# Substitutions in an antibody Fv against a polyhydroxyalkanoic acid system protein

The target is a polyhydroxyalkanoic acid system protein from Anaeromyxobacter.

Target sequence: MPQITRKYPGKSAGEIYTKVDEVMERIAQKLSLDYQKDGGSKTGKVSKMGVSGAYSVRDEEVVVDLKFPMLIPGSMRQKVQEDIEKKLDGLFP

Starting heavy (HC) and light (LC) chains, each numbered sequentially: VH: EVQLVQSGAEVKKPGESLKISCKGSGYTFSSYAIGWVRQMPGKGLEWMGYINPPYSSIRYSEKFKVQVTISADKSISTAYLQWSSLKASDTAMYYCARYAIGPSNSVYLDVWGQGTLVTVSS VL: DIVMTQTPLSLSVTPGQPASISCRSSQSYSTPAFPDYPHWYLQKPGQSPQLLIYETSNRFSGVPDRFSGSGSGTDFTLKISRVEAEDVGVYYCMQTDDESLTFGQGTKVEIK

In silico complex, binder last:
């Protein structure tokens, strides 16, 4: 099961979570996605078309777990991972 | 009513070719994957592979990937399982089944065909 | 690949009594965010398999409420609260990972 980790030196869990949540709220609203979050644990879950994502945030770090059902081909799995990495790389300008 | 109807029983000799069919009705055939499952006499269920029209993809279990060919003809809502050269050890019941994705994004088989008995004997 | 191990492999039950079938996976591909969700099938004598329980605990359409599923991690259970004559057959658990679909060996349920 793929896992994506990004580090943000000098950023608190609160700062990272706020940015991740802002991005996820906009995407979820625009695409009508099922987005569930927990501000206390700084986690969230989203799903689309059988692919599920979950994130967890702590000081200087976010971890994203992805679940691809067996029916999703490798090329699609790669594209989803790359798109997430791109969003995380742009989290702080 | 969602149905999968398979072709009839086959009696074959070793070395012969065979193509069995699974016709879907009551749903949009090209929107769902169809899997094949083998059950040898007196034995359990073995997944063989699937064809998945939405992504134009086919996947084989490692055990079966050089032994069978999976295909489909979307214009007649039909999936196929094919052998180029049957062996006596291919004697089994063969089921097709439709894939579903559940609320937790898990994958399962929700509708099954009636099965096709293939007997390979000299 | 995941190996699904069922116990017992055979079960003989007096009508009206409960039955319980265990299914254990050789490894979990779950995370705290994405648990494993095995499914249960029944193959009645002379019939094709039919879906009974999906995603651990959800009864498929038309399945009586005497059937229930539970479990987590690598350990899952199917229970029949009162076995009836129509419940005879072979029960299979099934799980997928990202590449394959695996059935348990089956549990044959018979009436005494």
């Amino acid at each position: 099961m793929p896992q994506i980790t990004r580090k943000y030196p000098g950023k608190s869990a609160g700062e990272i979570y706020t940015k991740v949540d802002e991005v996820m709220e906009r995407i979820a609203q625009k695409l009508s996605l099922d987005y569930q979050k927990d501000g206390g644990s700084k986690t969230g879950k989203v799903s689309k078309m059988g692919v599920s994502g979950a994130y967890s945030v702590r000081d200087e770090e976010v971890v994203v777990d992805l679940k691809f059902p067996m029916l999703i081909p490798g090329s699609m799995r790669q594209k989803v991972q790359e798109d997430i990495e791109k969003k995380l790389d742009g989290l702080f300008p | 009513e969602v149905q999968l109807v398979q072709s009839g029983a086959e009696v074959k000799k070793p070395g012969e070719s065979l193509k069995i069919s699974c016709k879907g009705s009551g749903y949009t055939f090209s929107s769902y994957a169809i899997g094949w499952v083998r059950q040898m006499p007196g034995k359990g269920l073995e997944w063989m592979g699937y064809i998945n029209p939405p992504y134009s993809s086919i996947r084989y279990s490692e055990k079966f990937k050089v032994q069978v060919t999976i295909s489909a003809d979307k214009s007649i809502s039909t999936a196929y399982l094919q052998w180029s050269s049957l062996k006596a050890s291919d004697t089994a019941m063969y089921y097709c089944a439709r894939y579903a994705i559940g609320p937790s994004n898990s994958v399962y088989l929700d509708v099954w065909g009636q099965g096709t008995l293939v007997t390979v004997s000299s | 690949d995941i190996v699904m191990t069922q116990t017992p492999l055979s079960l003989s039950v007096t009508p009206g009594q409960p039955a319980s079938i265990s299914c254990r996976s050789s490894q979990s591909y779950s995370t705290p965010a994405f648990p494993d969700y095995p499914h249960w099938y029944l193959q009645k004598p002379g019939q094709s398999p039919q879906l009974l329980i999906y995603e651990t605990s959800n009864r498929f359409s038309g399945v009586p409420d005497r059937f229930s599923g539970s479990g987590s991690g690598t350990d899952f259970t199917l229970k029949i609260s009162r076995v009836e004559a129509e419940d005879v057959g072979v029960y299979y658990c099934m799980q997928t990972d990202d590449e394959s679909l695996t059935f348990g060996q089956g549990t044959k349920v018979e009436i005494k």

All structures here are modelled, so every effect on binding is a prediction rather than a measurement.

## LC Thr31 to Ile, LC Glu99 to Leu

This pair gives a poorer predicted binder than the starting design, which remains the template. LC Thr31 only grazes target Met1, and LC Glu99 target Met70. The hydrophobic replacements yield no reliable pose, and such marginal contacts do not explain the setback.

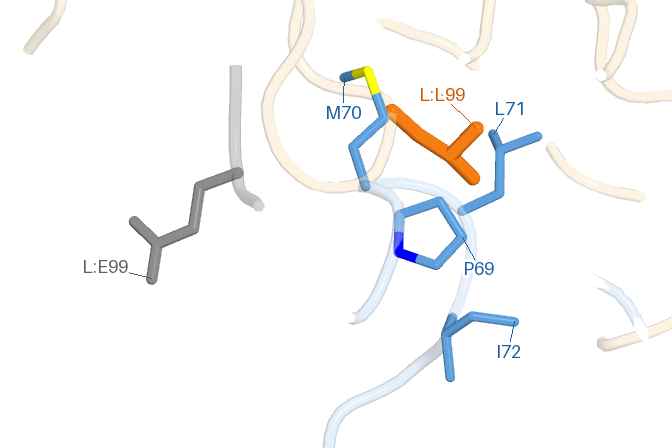
LC Glu99 (gray) to Leu (orange), overlaid on the template pose near target Met70 and Leu71 (blue). Here and below, any dashes link polar atoms that lie close in one sampled model; only those that persist from model to model count as bonds in the text.

## HC Asn52 to Phe, HC Tyr99 to Asn, LC Tyr37 to Phe, LC Ser100 to Val

The modelled interaction gets weaker, and the pose is uncertain. In the template, HC Asn52 hydrogen-bonds to the target Leu71 backbone and HC Tyr99 rests against target Met70 and Leu71, while both LC residues are peripheral. Phenylalanine's ring cannot supply that bond, and asparagine offers little hydrophobic surface, so either HC substitution could be responsible.

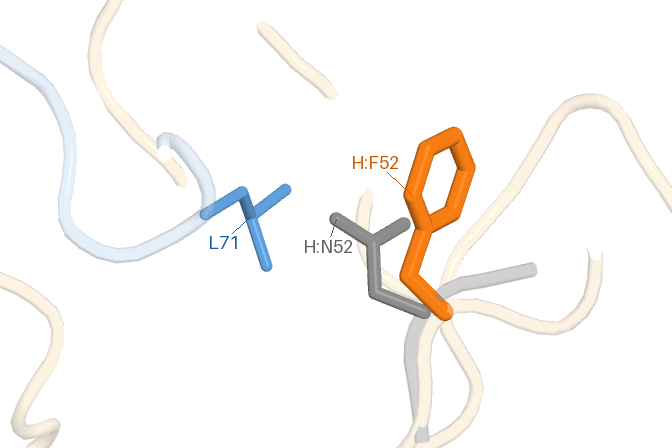
HC Asn52 to Phe, overlaid on the template pose beside target Leu71.

## LC Phe34 to Glu, LC Asp98 to Thr

This design comes out behind in the prediction and cannot be placed reliably. LC Phe34 covers target strand residues Ser52 to Ala54 and Asp65 to Lys67, while LC Asp98 forms a salt bridge with target Arg77. Glutamate may be repelled by target Asp65, and neutral threonine cannot preserve the bridge.

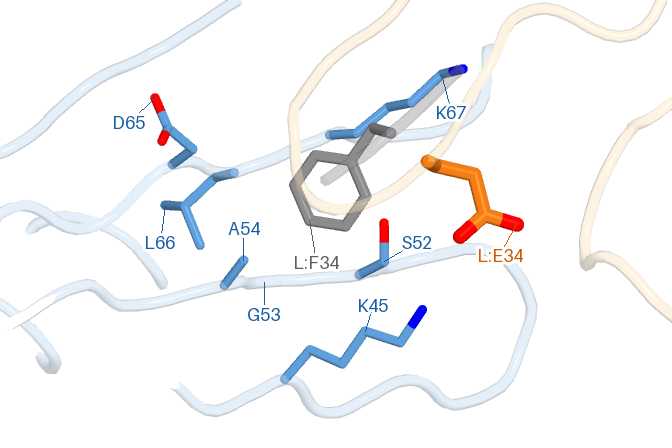
LC Phe34 to Glu near target Gly53, Asp65 and Lys67.

## HC Tyr50 to Met, HC Tyr99 to Phe, LC Thr31 to Arg, LC Pro35 to Asn

The modelled interface improves, and this design becomes the template. In CDR-L1, Arg31 adds a salt bridge to target Asp65 and a hydrogen bond to the target Met1 backbone. Both HC replacements still pack against target Met70 and Leu71, although HC Met50 and LC Asn35 give up their predecessors' hydrogen bonds. HC Ile101 and Asn105 also gain contacts. The new charge pair plausibly helps, but its contribution is not isolated.

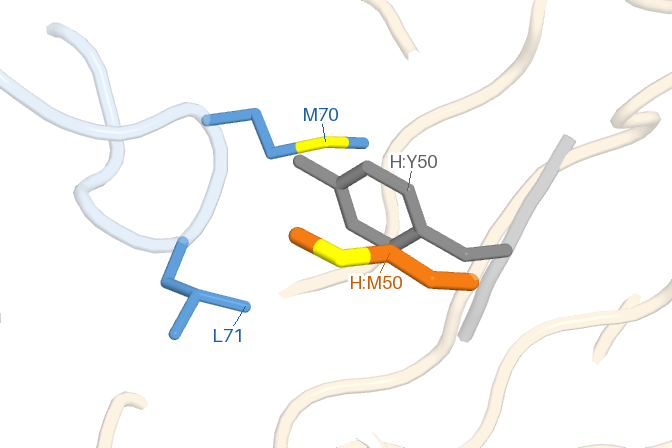
HC Tyr50 to Met beside target Met70 and Leu71.

## HC Tyr55 to Lys, LC Phe34 to Val

The result is a far poorer predicted binder with no dependable pose. HC Tyr55 lies against target Ile72, Pro73 and Met76, a nonpolar patch probably ill suited to lysine. Valine is likely too small to span the strands as LC Phe34 does.

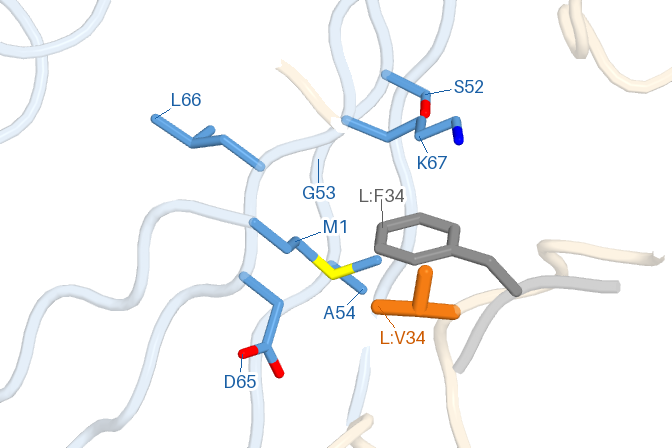
LC Phe34 to Val near target Gly53, Ala54 and Lys67.

## HC Asn52 to Tyr, LC Leu101 to Thr

Here the modelled interface deteriorates sharply, leaving the new contacts uncertain. Bulky tyrosine probably cannot reproduce the bond from HC Asn52 to the target Leu71 backbone, and threonine offers target Met70 less nonpolar surface than LC Leu101.

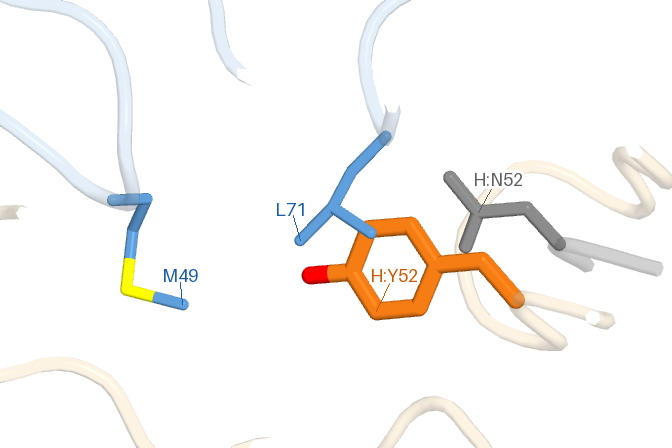
HC Asn52 to Tyr near target Met49 and Leu71.

## LC Asp98 to Pro, LC Leu101 to Pro

With both prolines, the design falls far behind in the prediction and lacks a trustworthy pose. The original residues hold target Arg77 and Met70, respectively. Besides removing a charge, the prolines may distort the CDR-L3 backbone.

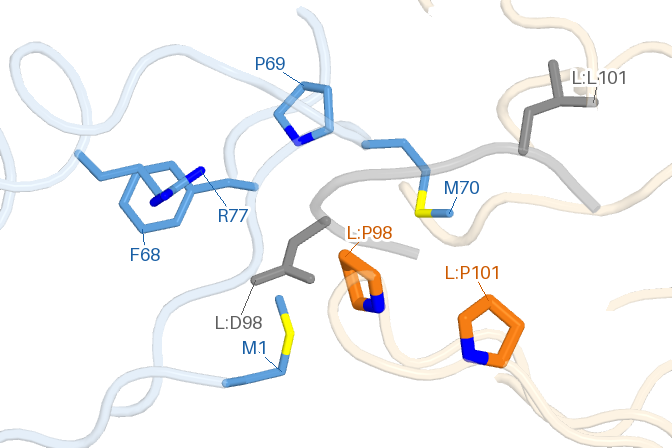
LC Asp98 to Pro and LC Leu101 to Pro near target Met70 and Arg77.

## HC Met50 to Asp, LC Phe34 to Met

The modelled interaction gets much weaker, with no clear binding mode. Aspartate would put a charge where HC Met50 meets hydrophobic target Met70 and Leu71. Flexible methionine may also cover the strands less well than the flat ring of LC Phe34.

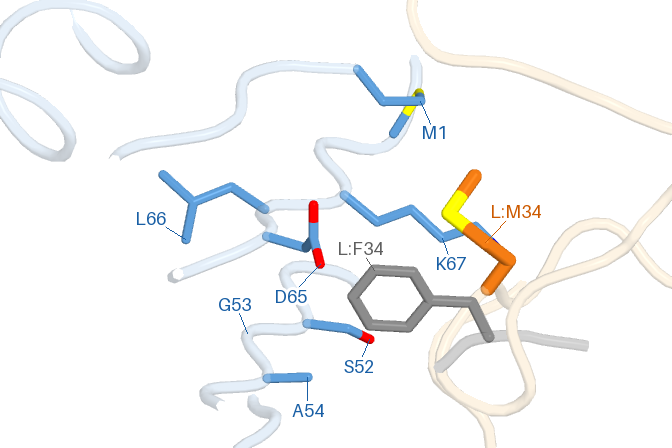
LC Phe34 to Met, overlaid on the template pose near target Gly53 and Lys67.

## HC Ser57 to Trp, LC Tyr29 to Met

These substitutions make a much poorer predicted binder whose placement is unresolved. HC Ser57 skirts target Leu71 and Pro73, where tryptophan may not fit. Replacing LC Tyr29 removes a ring that leans on target Met1 and Lys67.

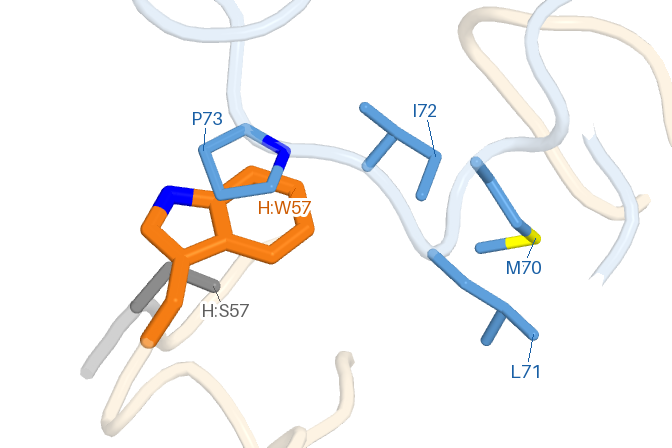
HC Ser57 to Trp near target Leu71 and Pro73.

## LC Pro38 to Ser, LC Ser100 to Thr

This pair comes out ahead in the prediction and is carried forward. LC position 38 has no persistent target contact before or after, and LC position 100 still only brushes target Met70. However, the LC Asn35 backbone gains a hydrogen bond to target Lys67, suggesting an indirect adjustment of CDR-L1.

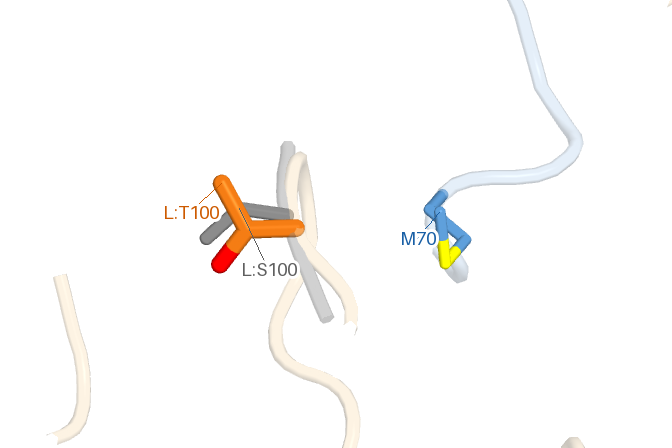
LC Ser100 to Thr beside target Met70.

## LC Tyr29 to Ile, LC Arg31 to Phe, LC Asn35 to Glu, LC Thr96 to Ile

The modelled interface deteriorates greatly. LC Phe31 touches target Met1, Pro2 and Asp65 but lacks arginine's salt bridge and hydrogen bond. The other substituted positions largely keep their contacts, while at target Met70, LC Leu101 loses its packing and LC Asp97 gains a backbone bond. The lost polar contacts are a likely, though unproven, cause.

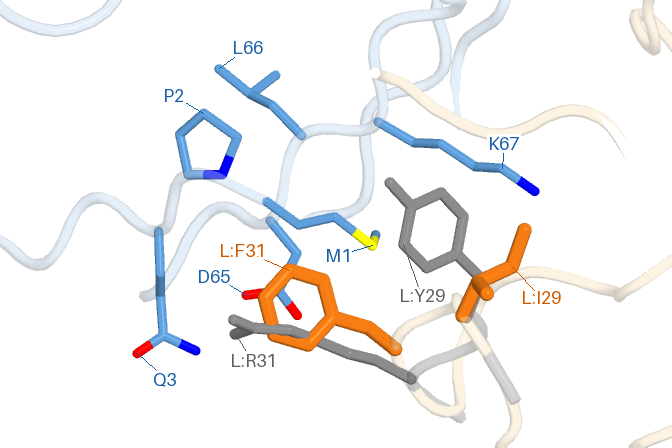
LC Arg31 to Phe and LC Tyr29 to Ile near target Met1, Pro2 and Asp65.

## HC Ser31 to Lys, LC Ala33 to Pro

The modelled interaction gets stronger, and both substitutions enter the template. LC Pro33 settles against target Lys45 and Ala54, which alanine scarcely reaches, although LC Phe34 loses contact with target Leu66. Proline may both fill space and stiffen the loop. Neither residue at HC position 31 steadily touches the target, but an indirect contribution remains possible.

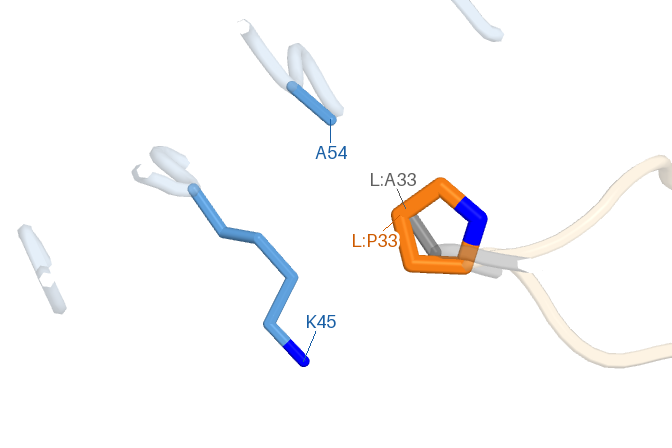
LC Ala33 to Pro beside target Lys45 and Ala54.

## HC Asn105 to Pro, LC Arg31 to Ser

In the prediction, this design lands far behind the template. HC Asn105, in CDR-H3, hydrogen-bonds to target Ser52 and the backbone of target Gly50 and Val51, whereas proline merely rests on Gly50. The short LC Ser31 loses the bonds to target Asp65 and Met1, and HC Arg59 and LC Pro33 also shed contacts. Losing both polar anchors probably accounts for much of the decline.

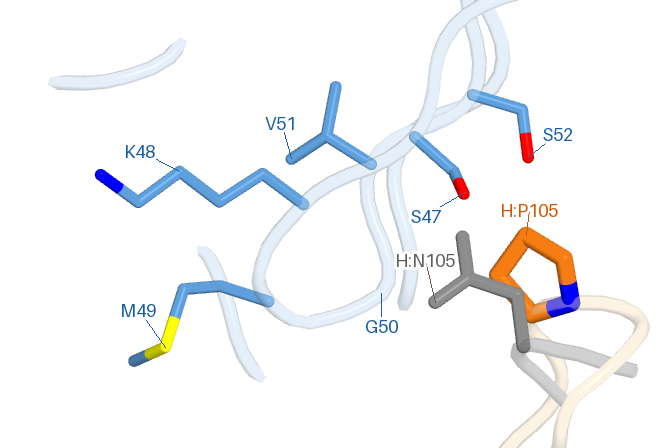
HC Asn105 to Pro near target Gly50, Val51 and Ser52.

## HC Phe99 to Tyr, LC Arg31 to Lys, LC Pro33 to Ile, LC Asp98 to Thr

Together these give a poorer predicted binder. HC Tyr99 preserves the packing, and LC Lys31 keeps the bridge to target Asp65 but not the bond to target Met1. LC Ile33 gains a backbone bond to target Lys45. LC Thr98 loses the bridge to target Arg77, which LC Glu99 takes up. These mixed exchanges point to no single cause.

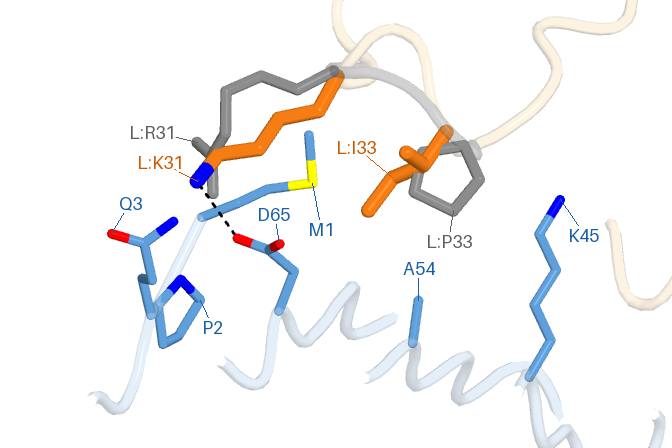
LC Arg31 to Lys and LC Pro33 to Ile near target Met1, Lys45 and Asp65.

## HC Arg59 to Tyr, HC Phe99 to Thr

The modelled interaction weakens greatly, and no credible pose emerges. Despite lying near the like-charged target Arg77, HC Arg59 hydrogen-bonds to the backbone of target Met70 and Ile72. Tyrosine is unlikely to match those bonds, and threonine probably covers target Met70 and Leu71 less fully than HC Phe99.

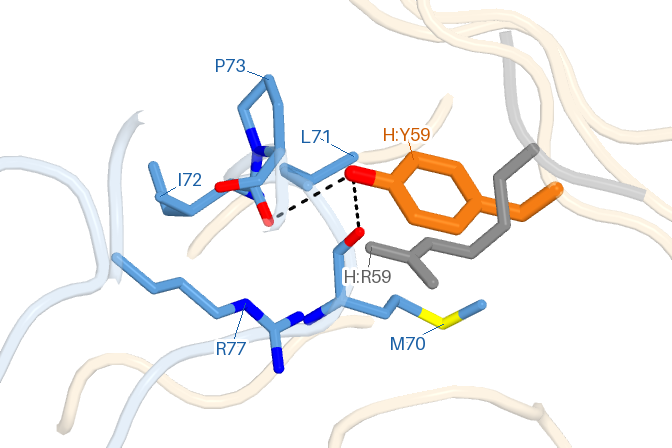
HC Arg59 to Tyr near target Met70, Ile72 and Arg77.

## The final design and what the predictions favor

The best design, a far better predicted binder than the start, carries HC Lys31, Met50 and Phe99 with LC Arg31, Pro33, Asn35, Ser38 and Thr100.

Final sequences: VH: EVQLVQSGAEVKKPGESLKISCKGSGYTFSKYAIGWVRQMPGKGLEWMGMINPPYSSIRYSEKFKVQVTISADKSISTAYLQWSSLKASDTAMYYCARFAIGPSNSVYLDVWGQGTLVTVSS VL: DIVMTQTPLSLSVTPGQPASISCRSSQSYSRPPFNDYSHWYLQKPGQSPQLLIYETSNRFSGVPDRFSGSGSGTDFTLKISRVEAEDVGVYYCMQTDDETLTFGQGTKVEIK

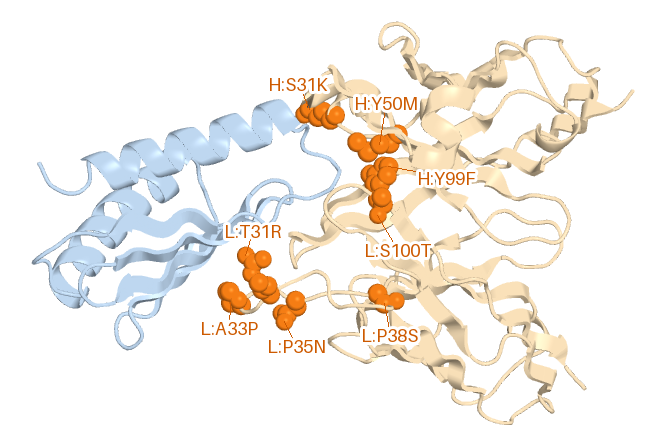
The final complex, with the target pale blue, the binder pale orange and the substituted side chains as orange spheres.

The predictions favor a hydrophobic cradle around target Met70 and Leu71, built from HC Trp47, Met50, Phe99, Ile101 and Val107 and LC Leu101. They also favor aromatic rings at HC position 55, against target Pro73, and LC position 34, across the target strands, with a compact proline at LC position 33.

Around this core, the preferred models have hydrogen-bond donors facing the target backbone at HC Asn52, Arg59 and Asn105. Complementary charges pair LC Arg31 with target Asp65 and LC Asp98 with target Arg77.

Because every design changes several residues, advice on single positions remains an inference. The predictions disfavor small polar or charged residues in the cradle, bulky rings at HC positions 52 and 57, nonaromatic replacements for LC Phe34, and loss of the polar anchors.